The target is a DUF5348 domain-containing protein from Paenibacillus. Its site combines strands and loops, with charged, polar and hydrophobic side chains.

Target sequence: MKSQIQVELEKLLPQIKRVTNMIKDAEEDWPAHFDRTNPDDLYLRIMFYQIQGKLDDVRRAIRSMVAPVLKEGVLFKRQNGRYELQDGTYFTSGESIEYLLEEPGEDSRWVSSRIEHNGEDYYLFGRMELPLQGLRVRIKDIPLWD

The starting binder is an antibody Fv: VH: QVQLQESGPGLVKPSETLSLTCTVSGFSVSDGDSHWVRQAPGKGLEWLGVIQGVGETEYNTPFTSRLTISVDTSKNQFSLKLSSVTAADTAVYYCARLHYNVLAHWGQGTLVTVSS VL: EIVLTQSPDFQSVTPKEKVTITCRASQSVKDLLHWYQQKPDQSPKLLIKHATTLASGIPSRFSGSGSGTDFTLTINSLEAEDAATYYCQQSKSTLWTFGQGTKLEIK

This is the structural model for those sequences.
């Protein structure tokens, strides 16, 4: 069941790409495609833009889910303030990362996230309270862009 | 799609400052590390340095006194300045983008000639 | 500074033959050793990352092996299009270095 769901999600990628490209093309020359005096046309323009954003998020999630693991290890902080794995692999701001979330009384699970920098230290997006030191992480073999 | 494009003068006089700009599209220059690499005619690749995000730099030892790498976030660009150039600084200059510790994306390169 | 020494500097090879290029580091770089291909008048192109992992879009005739100080790039059945200069590069140190390059010619 889970493998079949992954296959079906992957089949959506070309369709999502095609539709998001159509929306981008229409927005690029929007006065040719939308009547600025028609409130319904301006509504569609806004809705297409919002839907495009959600479709891009879905596409990125599918690609991240199916990508193979490139490396896995435990983070430690270097003297220069960056975090790295034992083999010297280090992380830069904006890079995707998955971490093993372990909470008392809960099943452990891999969580998709990214590394960010706030001017003082690196952190996981949306989880600034989680210490990176000692955190088990992995990275996947995905292109820098989708 | 991530793209990098070098720009700047192709001819620089000795003792002047070589100045190049790399224009980045497809991601923010403030996210991640931006590198400069050069290649003298008929020679190998030489790593010049890196700017980490928007501020921290690391320069190859021979260049520490002459090299400055900087970022302009409003234009999504990063730049190279190499002062007091000589004919030995004639090379193709590449900008490149780090992806998981490798230079996965390179600009096309721009030849800079140092000559009177 | 970590010095990378490639061997050979130059090799003339026949299509379909196996080609082996080595890279030796002056100290351990663990698996943070990468291989690039540069064809005449082109930018370098990533071939192998992290010693053994093929980069996206690279033909399976290319492979990398080694860890620590001794690394090998192998082309199992050389194609005419593989005529290029090959560089190893280490990212273990904050001061990155390239090998001096290995030029492959066909014939």
């Amino acid at each position: 069941m889970k493998s079949q769901i992954q296959v079906e999600l992957e089949k959506l990628l070309p369709q999502i790409k095609r539709v998001t490209n159509m929306i981008k093309d229409a927005e690029e020359d929007w006065p040719a495609h939308f009547d600025r005096t028609n409130p319904d046309d301006l509504y569609l323009r806004i809705m297409f833009y919002q839907i495009q954003g959600k479709l891009d998020d879905v596409r990125r999630a599918i690609r991240s889910m199916v990508a193979p693991v490139l490396k896995e290890g435990v983070l430690f902080k270097r003297q220069n303030g960056r975090y790295e794995l034992q083999d010297g692999t280090y992380f830069t701001s904006g890079e995707s990362i998955e971490y093993l979330l372990e909470e008392p009384g809960e099943d452990s699970r891999w969580v998709s996230s990214r590394i960010e920098h706030n001017g003082e230290d690196y952190y996981l997006f949306g989880r600034m309270e989680l210490p990176l030191q000692g955190l088990r992480v992995r990275i996947k073999d995905i292109p820098l862009w989708d | 799609q991530v793209q990098l494009q070098e720009s700047g003068p192709g001819l620089v006089k000795p003792s002047e400052t070589l100045s190049l700009t790399c224009t980045v599209s497809g991601f923010s220059v403030s996210d991640g590390d931006s590198h400069w690499v050069r290649q003298a005619p008929g020679k190998g690749l030489e790593w010049l340095g890196v700017i980490q995000g928007v501020g921290e730099t690391e320069y190859n030892t021979p260049f520490t006194s002459r090299l400055t790498i900087s970022v302009d976030t409003s234009k999504n660009q990063f730049s190279l300045k190499l002062s007091s150039v000589t004919a030995a600084d004639t090379a193709v200059y590449y900008c490149a983008r780090l992806h998981y510790n490798v230079l996965a994306h390179w600009g096309q390169g721009t030849l800079v000639t140092v000559s009177s | 500074e970590i010095v990378l020494t490639q061997s050979p500097d130059f090799q003339s090879v026949t299509p379909k033959e196996k080609v082996t290029i080595t890279c030796r580091a002056s100290q351990s770089v663990k698996d943070l050793l990468h291989w690039y291909q540069q064809k005449p008048d082109q930018s370098p192109k990533l071939l192998i990352k992290h010693a053994t992992t093929l980069a996206s879009g690279i033909p399976s005739r290319f492979s990398g092996s080694g860890s620590g100080t001794d690394f090998t790039l192998t082309i199992n059945s050389l194609e005419a299009e593989d005529a290029a200069t090959y560089y190893c590069q280490q990212s273990k140190s904050t001061l990155w270095t390239f090998g001096q390059g290995t030029k492959l010619e066909i014939k």

The site takes in Leu70 and Lys71, much of the stretch from Asn80 to Ser96, His117, Tyr122, and Ile139 to Trp145. Binder residues are marked heavy or light and numbered sequentially along each chain; unmarked residues are the target's. All structures and effects on binding described here come from computation rather than experiment. Each variant is built on the current lead, initially the starting design, and compared with it.

What does light D31P do? In CDR-L1, light Asp31 forms a salt bridge with Lys71 while sitting near the like-charged Asp87.

Result: The variant is predicted to bind far worse, and no reliable complex emerges. Proline removes the charge and restricts the backbone, and either could be responsible.

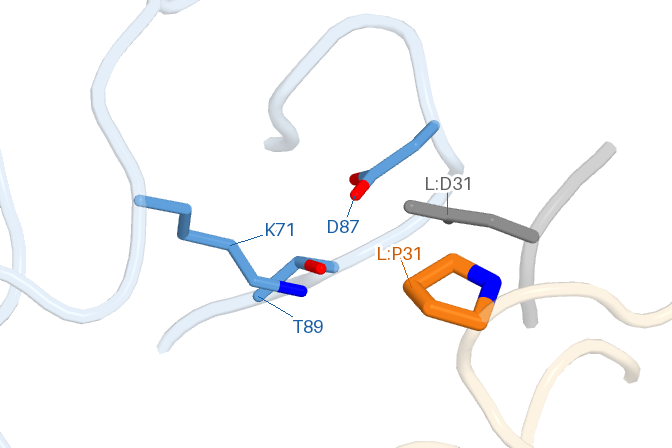
Light D31P, with the old side chain gray, the new one orange, and target residues Lys71, Asp87 and Thr89 blue. In every panel, a dashed line is a polar contact in that particular model; the discussion ignores those that don't recur across predictions.

How does light K30Y/H50Q/T53Y fare? Light Lys30 hydrogen-bonds to the Gln86 backbone and rests against Asp87. In CDR-L2, light His50 and light Thr53 touch Leu70, and the histidine also hydrogen-bonds to Lys71.

Result: The modelled interface deteriorates sharply, leaving the binder's placement uncertain. The tyrosines may be too bulky here, but no single mutation can be blamed.

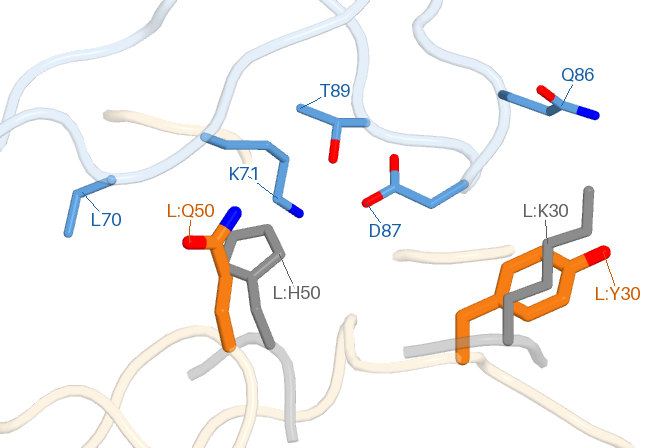
Light H50Q and K30Y with Leu70, Lys71, Gln86 and Asp87.

What if light K30N alone replaces that lysine beside Gln86 and Asp87?

Result: This variant is predicted to bind better and becomes the current lead. Light Asn30 still lies against Asp87 and now hydrogen-bonds to its backbone. A short amide probably suits this loop better than a long, flexible lysine.

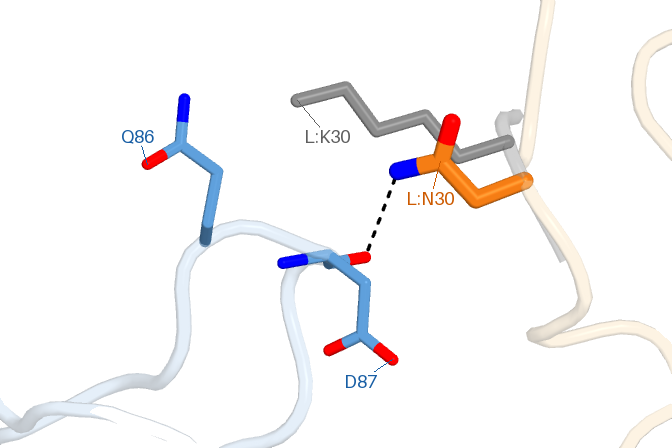
Light K30N with Gln86 and Asp87.

What comes of heavy D33A/R97L/L98D with light N30W? Heavy Asp33 pairs with Arg82 and hydrogen-bonds to Thr92, which heavy Leu98 also touches. Heavy Arg97 has no lasting target contact, and light Asn30 holds Asp87.

Result: The variant is expected to be a much weaker binder, with no dependable pose. Lost polar contacts or a partly buried new charge could contribute.

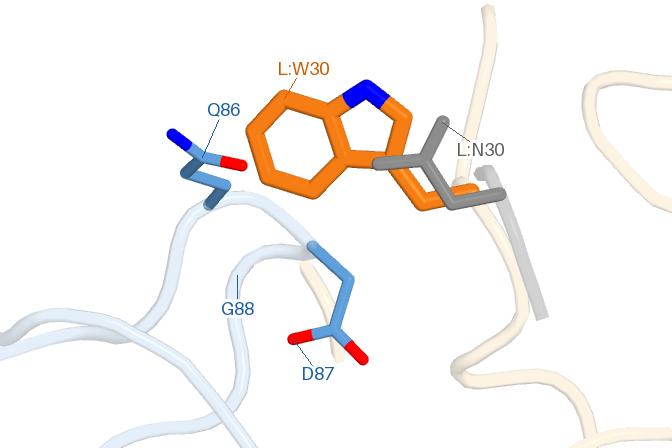
Light N30W with Gln86, Asp87 and Gly88.

How about heavy S30L/G32H with light K49H? In CDR-H1, heavy Ser30 makes no steady contact, while heavy Gly32 bonds backbone to backbone with Ser93. Light Lys49, in the framework, forms a salt bridge with Asp141.

Result: The combination is predicted to diminish binding. Heavy Leu30 grazes Ser93, and heavy His32 keeps the backbone bond and reaches Glu95. Light His49 touches Leu70 but offers Asp141 only a hydrogen bond. Elsewhere, heavy Ala104 meets Leu144, while hydrogen bonds from heavy His99 to Ile142 and light His50 to Lys71 disappear. The polar losses may outweigh the added packing.

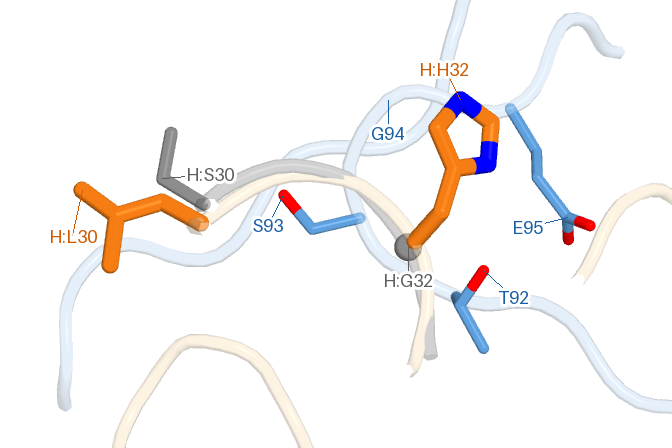
Heavy G32H and S30L with Thr92, Ser93, Gly94 and Glu95.

What happens when light N30Y puts a ring in place of the amide bonded to the Asp87 backbone?

Result: The variant is predicted to bind worse. Light Tyr30 stays against Asp87 without the hydrogen bond, suggesting that contact alone is worth less here than a bond to the backbone.

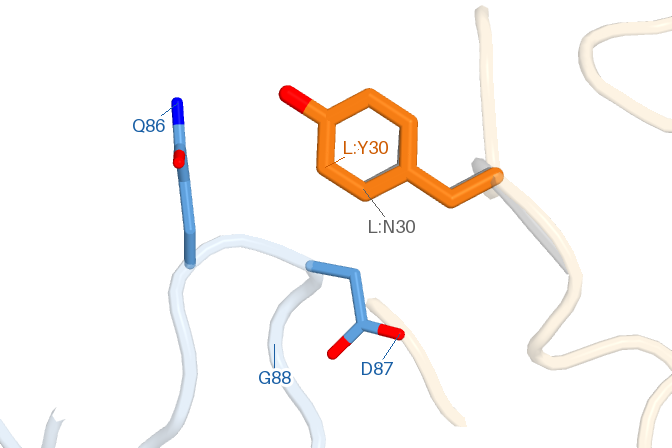
Light N30Y with Gln86, Asp87 and Gly88.

What is the effect of heavy S30T/Y100K with light S56Y? Neither serine steadily touches the target. Heavy Tyr100, in CDR-H3, nestles against Leu70, Glu95 and Ile139 and hydrogen-bonds to Glu95 and the Ser96 backbone.

Result: The modelled interface deteriorates greatly, and the new contacts cannot be assigned. Loss of the aromatic ring is a plausible cause, though it is not tested separately.

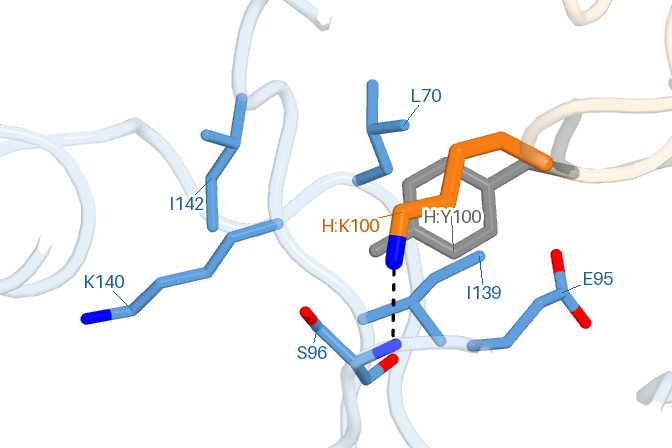
Heavy Y100K with Leu70, Glu95, Ser96 and Ile139.

How does heavy L98V/H99L/A104K with light L32F compare? Heavy Leu98 touches Thr92, and heavy His99 bonds to the Ile142 backbone and leans on Leu144. Heavy Ala104 has no steady partner, while light Leu32 covers Gly88.

Result: It is predicted to bind far worse and finds no convincing placement. Leucine cannot reproduce the histidine's side-chain hydrogen bond, but the other mutations may matter as much.

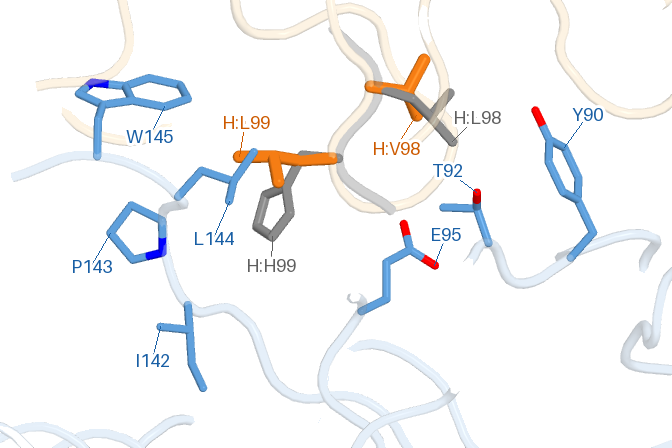
Heavy H99L and L98V, laid onto the earlier design's pose, with Thr92, Ile142 and Leu144.

What does heavy G32V do by itself, where the glycine's backbone pairs with that of Ser93?

Result: A much weaker binder is expected, with no trustworthy model of the complex. A branched side chain probably hinders the close approach or loop shape that glycine allows.

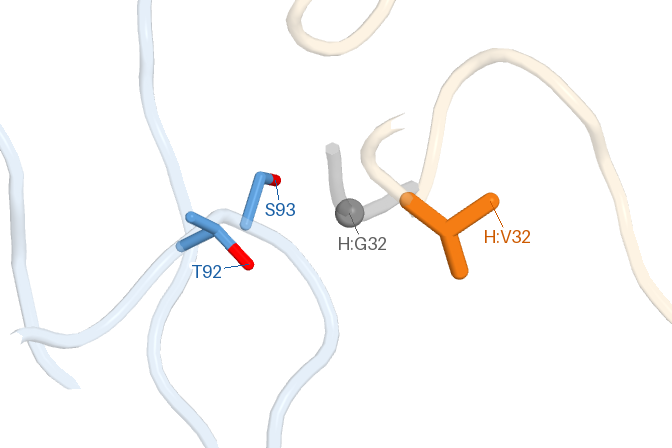
Heavy G32V with Thr92 and Ser93.

What follows from heavy Q52D/H99F/Y100K? Heavy Gln52, in CDR-H2, lies against Arg82. Heavy His99 engages Ile142 and Leu144, and heavy Tyr100 sits among Leu70, Glu95 and Ile139.

Result: These mutations are predicted to diminish binding greatly, and the pose is unresolved. Both CDR-H3 positions have also changed in other poorly ranked combinations, which casts suspicion on them without isolating either.

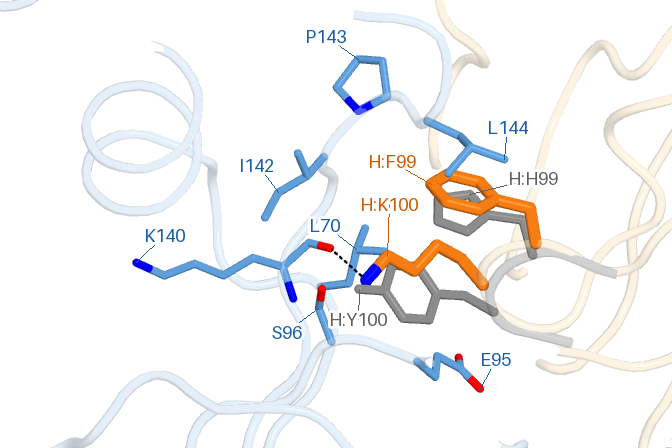
Heavy Y100K and H99F with Leu70, Glu95, Ile142 and Leu144.

What about heavy D33N/G53L with light D31K? Heavy Asp33 engages Arg82 and Thr92, heavy Gly53 has no stable contact, and light Asp31 pairs with Lys71 near Asp87.

Result: The modelled interface deteriorates severely, with no clear arrangement of the partners. Placing a positive charge beside Lys71 may contribute, consistent with light D31P, which also removes that salt bridge.

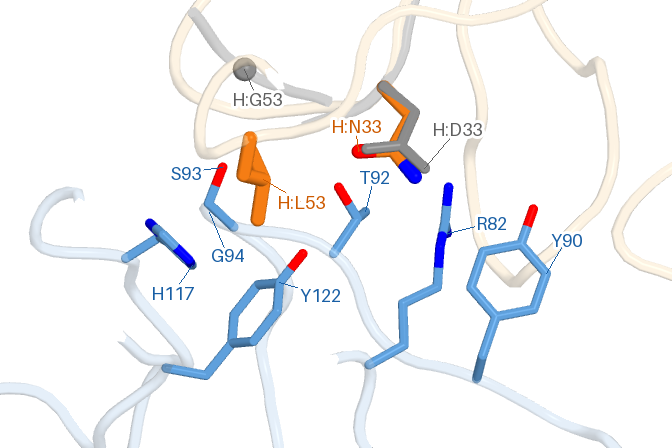
Heavy D33N and G53L, laid onto the earlier design's pose, with Arg82, Thr92, Ser93 and Tyr122.

How does heavy Q52E/V54T with light K92L turn out? Heavy Gln52 touches Arg82, heavy Val54 lacks a steady contact, and light Lys92, in CDR-L3, rests on Asp87.

Result: The modelled interface improves, making this the current lead. Heavy Glu52 adds a salt bridge to Arg82, heavy Thr54 meets His117, and light Leu92 only brushes Asp87 and Gly88. The new charge pair may help, but the credit belongs to the set.

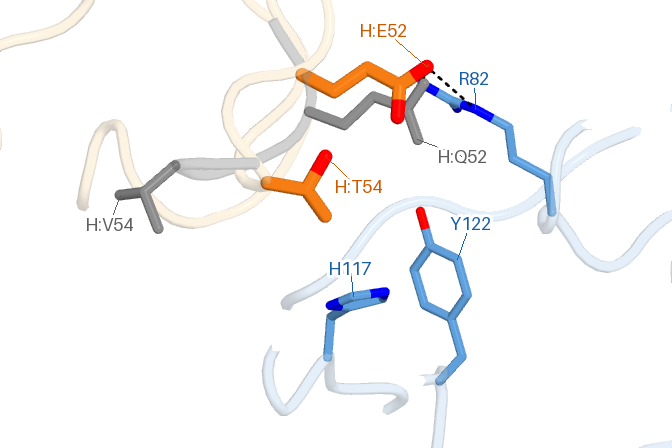
Heavy Q52E and V54T with Arg82, His117 and Tyr122.

What does heavy D31S/E52Y/G53D/L98N do? Heavy Asp31 touches Gly94 near the like-charged Glu116, and heavy Glu52 pairs with Arg82. Heavy Gly53 has no steady partner, and heavy Leu98 now lies against Tyr90.

Result: The set is predicted to boost binding and is carried forward. Heavy Ser31 bonds to the Ser93 backbone, and heavy Tyr52 lies against Arg82 and Tyr90. Heavy Asp53 hydrogen-bonds to Thr92, Ser93 and Tyr122, and heavy Asn98 to Tyr90. Heavy Asp33 trades its salt bridge for hydrogen bonds to Tyr90 and Thr92. This network, perhaps with less repulsion from Glu116, seems to outweigh the lost charge pairing with Arg82.

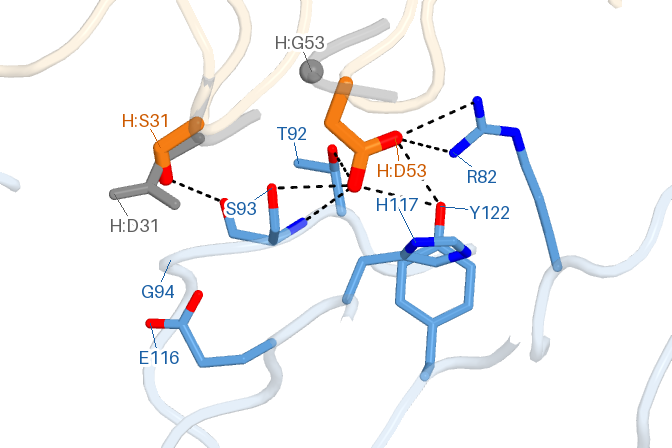
Heavy G53D and D31S with Thr92, Ser93, Glu116 and Tyr122.

What happens with heavy S30A/G32A and light T53I? Heavy Ser30 skims Ser93, heavy Gly32 bonds to it through the backbone, and light Thr53 touches Leu70.

Result: The variant is expected to be a weaker binder. Light Ile53 keeps the Leu70 contact, but both alanines only graze the target, and heavy Ala32 lacks the glycine's hydrogen bonds. Heavy Ser31 loses its bond to Ser93 and heavy Asp53 its bond to Thr92, although heavy Asp33 regains Arg82. The methyl of heavy Ala32 may unsettle the surrounding network.

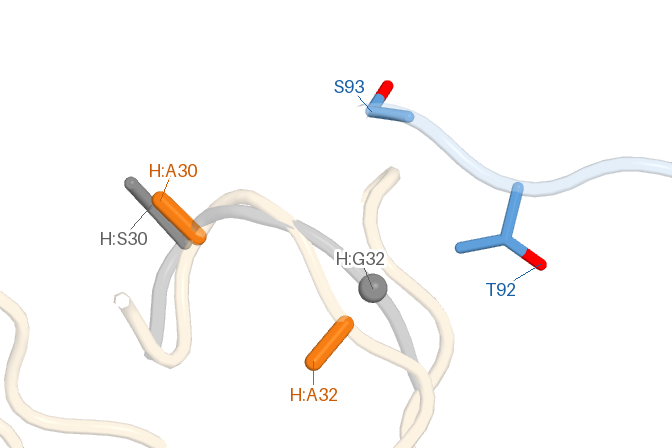
Heavy G32A and S30A with Thr92 and Ser93.

The best design overall carries heavy D31S/Q52Y/G53D/V54T/L98N and light K30N/K92L. Its interface is confidently modelled, and it is predicted to bind far better than the start.

Final sequence: VH: QVQLQESGPGLVKPSETLSLTCTVSGFSVSSGDSHWVRQAPGKGLEWLGVIYDTGETEYNTPFTSRLTISVDTSKNQFSLKLSSVTAADTAVYYCARNHYNVLAHWGQGTLVTVSS VL: EIVLTQSPDFQSVTPKEKVTITCRASQSVNDLLHWYQQKPDQSPKLLIKHATTLASGIPSRFSGSGSGTDFTLTINSLEAEDAATYYCQQSLSTLWTFGQGTKLEIK

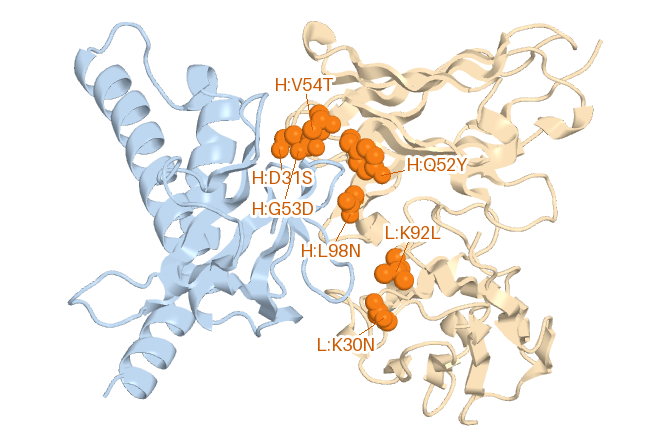
The whole final complex, with the target pale blue, the binder pale orange, and side chains that differ from the start as orange spheres.

Against this target, the predictions favor compact hydrogen-bonding side chains facing Tyr90, Thr92, Ser93 and Tyr122: heavy Ser31, Asp33, Asp53 and Asn98, beside an aromatic heavy Tyr52. These are supported as a group. Single mutations make a more direct case for glycine at heavy 32, a short amide at light 30 by the Asp87 backbone, and aspartate over proline at light 31, opposite Lys71.

The favored models also keep heavy His99 and Tyr100, whose rings combine packing with hydrogen bonds, light His50 by Lys71, and light Lys49 opposite Asp141, though these change only in combinations. Hydrophobic heavy Val2 and Phe27, never varied, cover Trp145 and Leu144. The predictions argue against any side chain at heavy 32, bulky rings at light 30, and removing the acid at light 31, and more tentatively against lysine at heavy 100 or nonpolar replacements at heavy 99.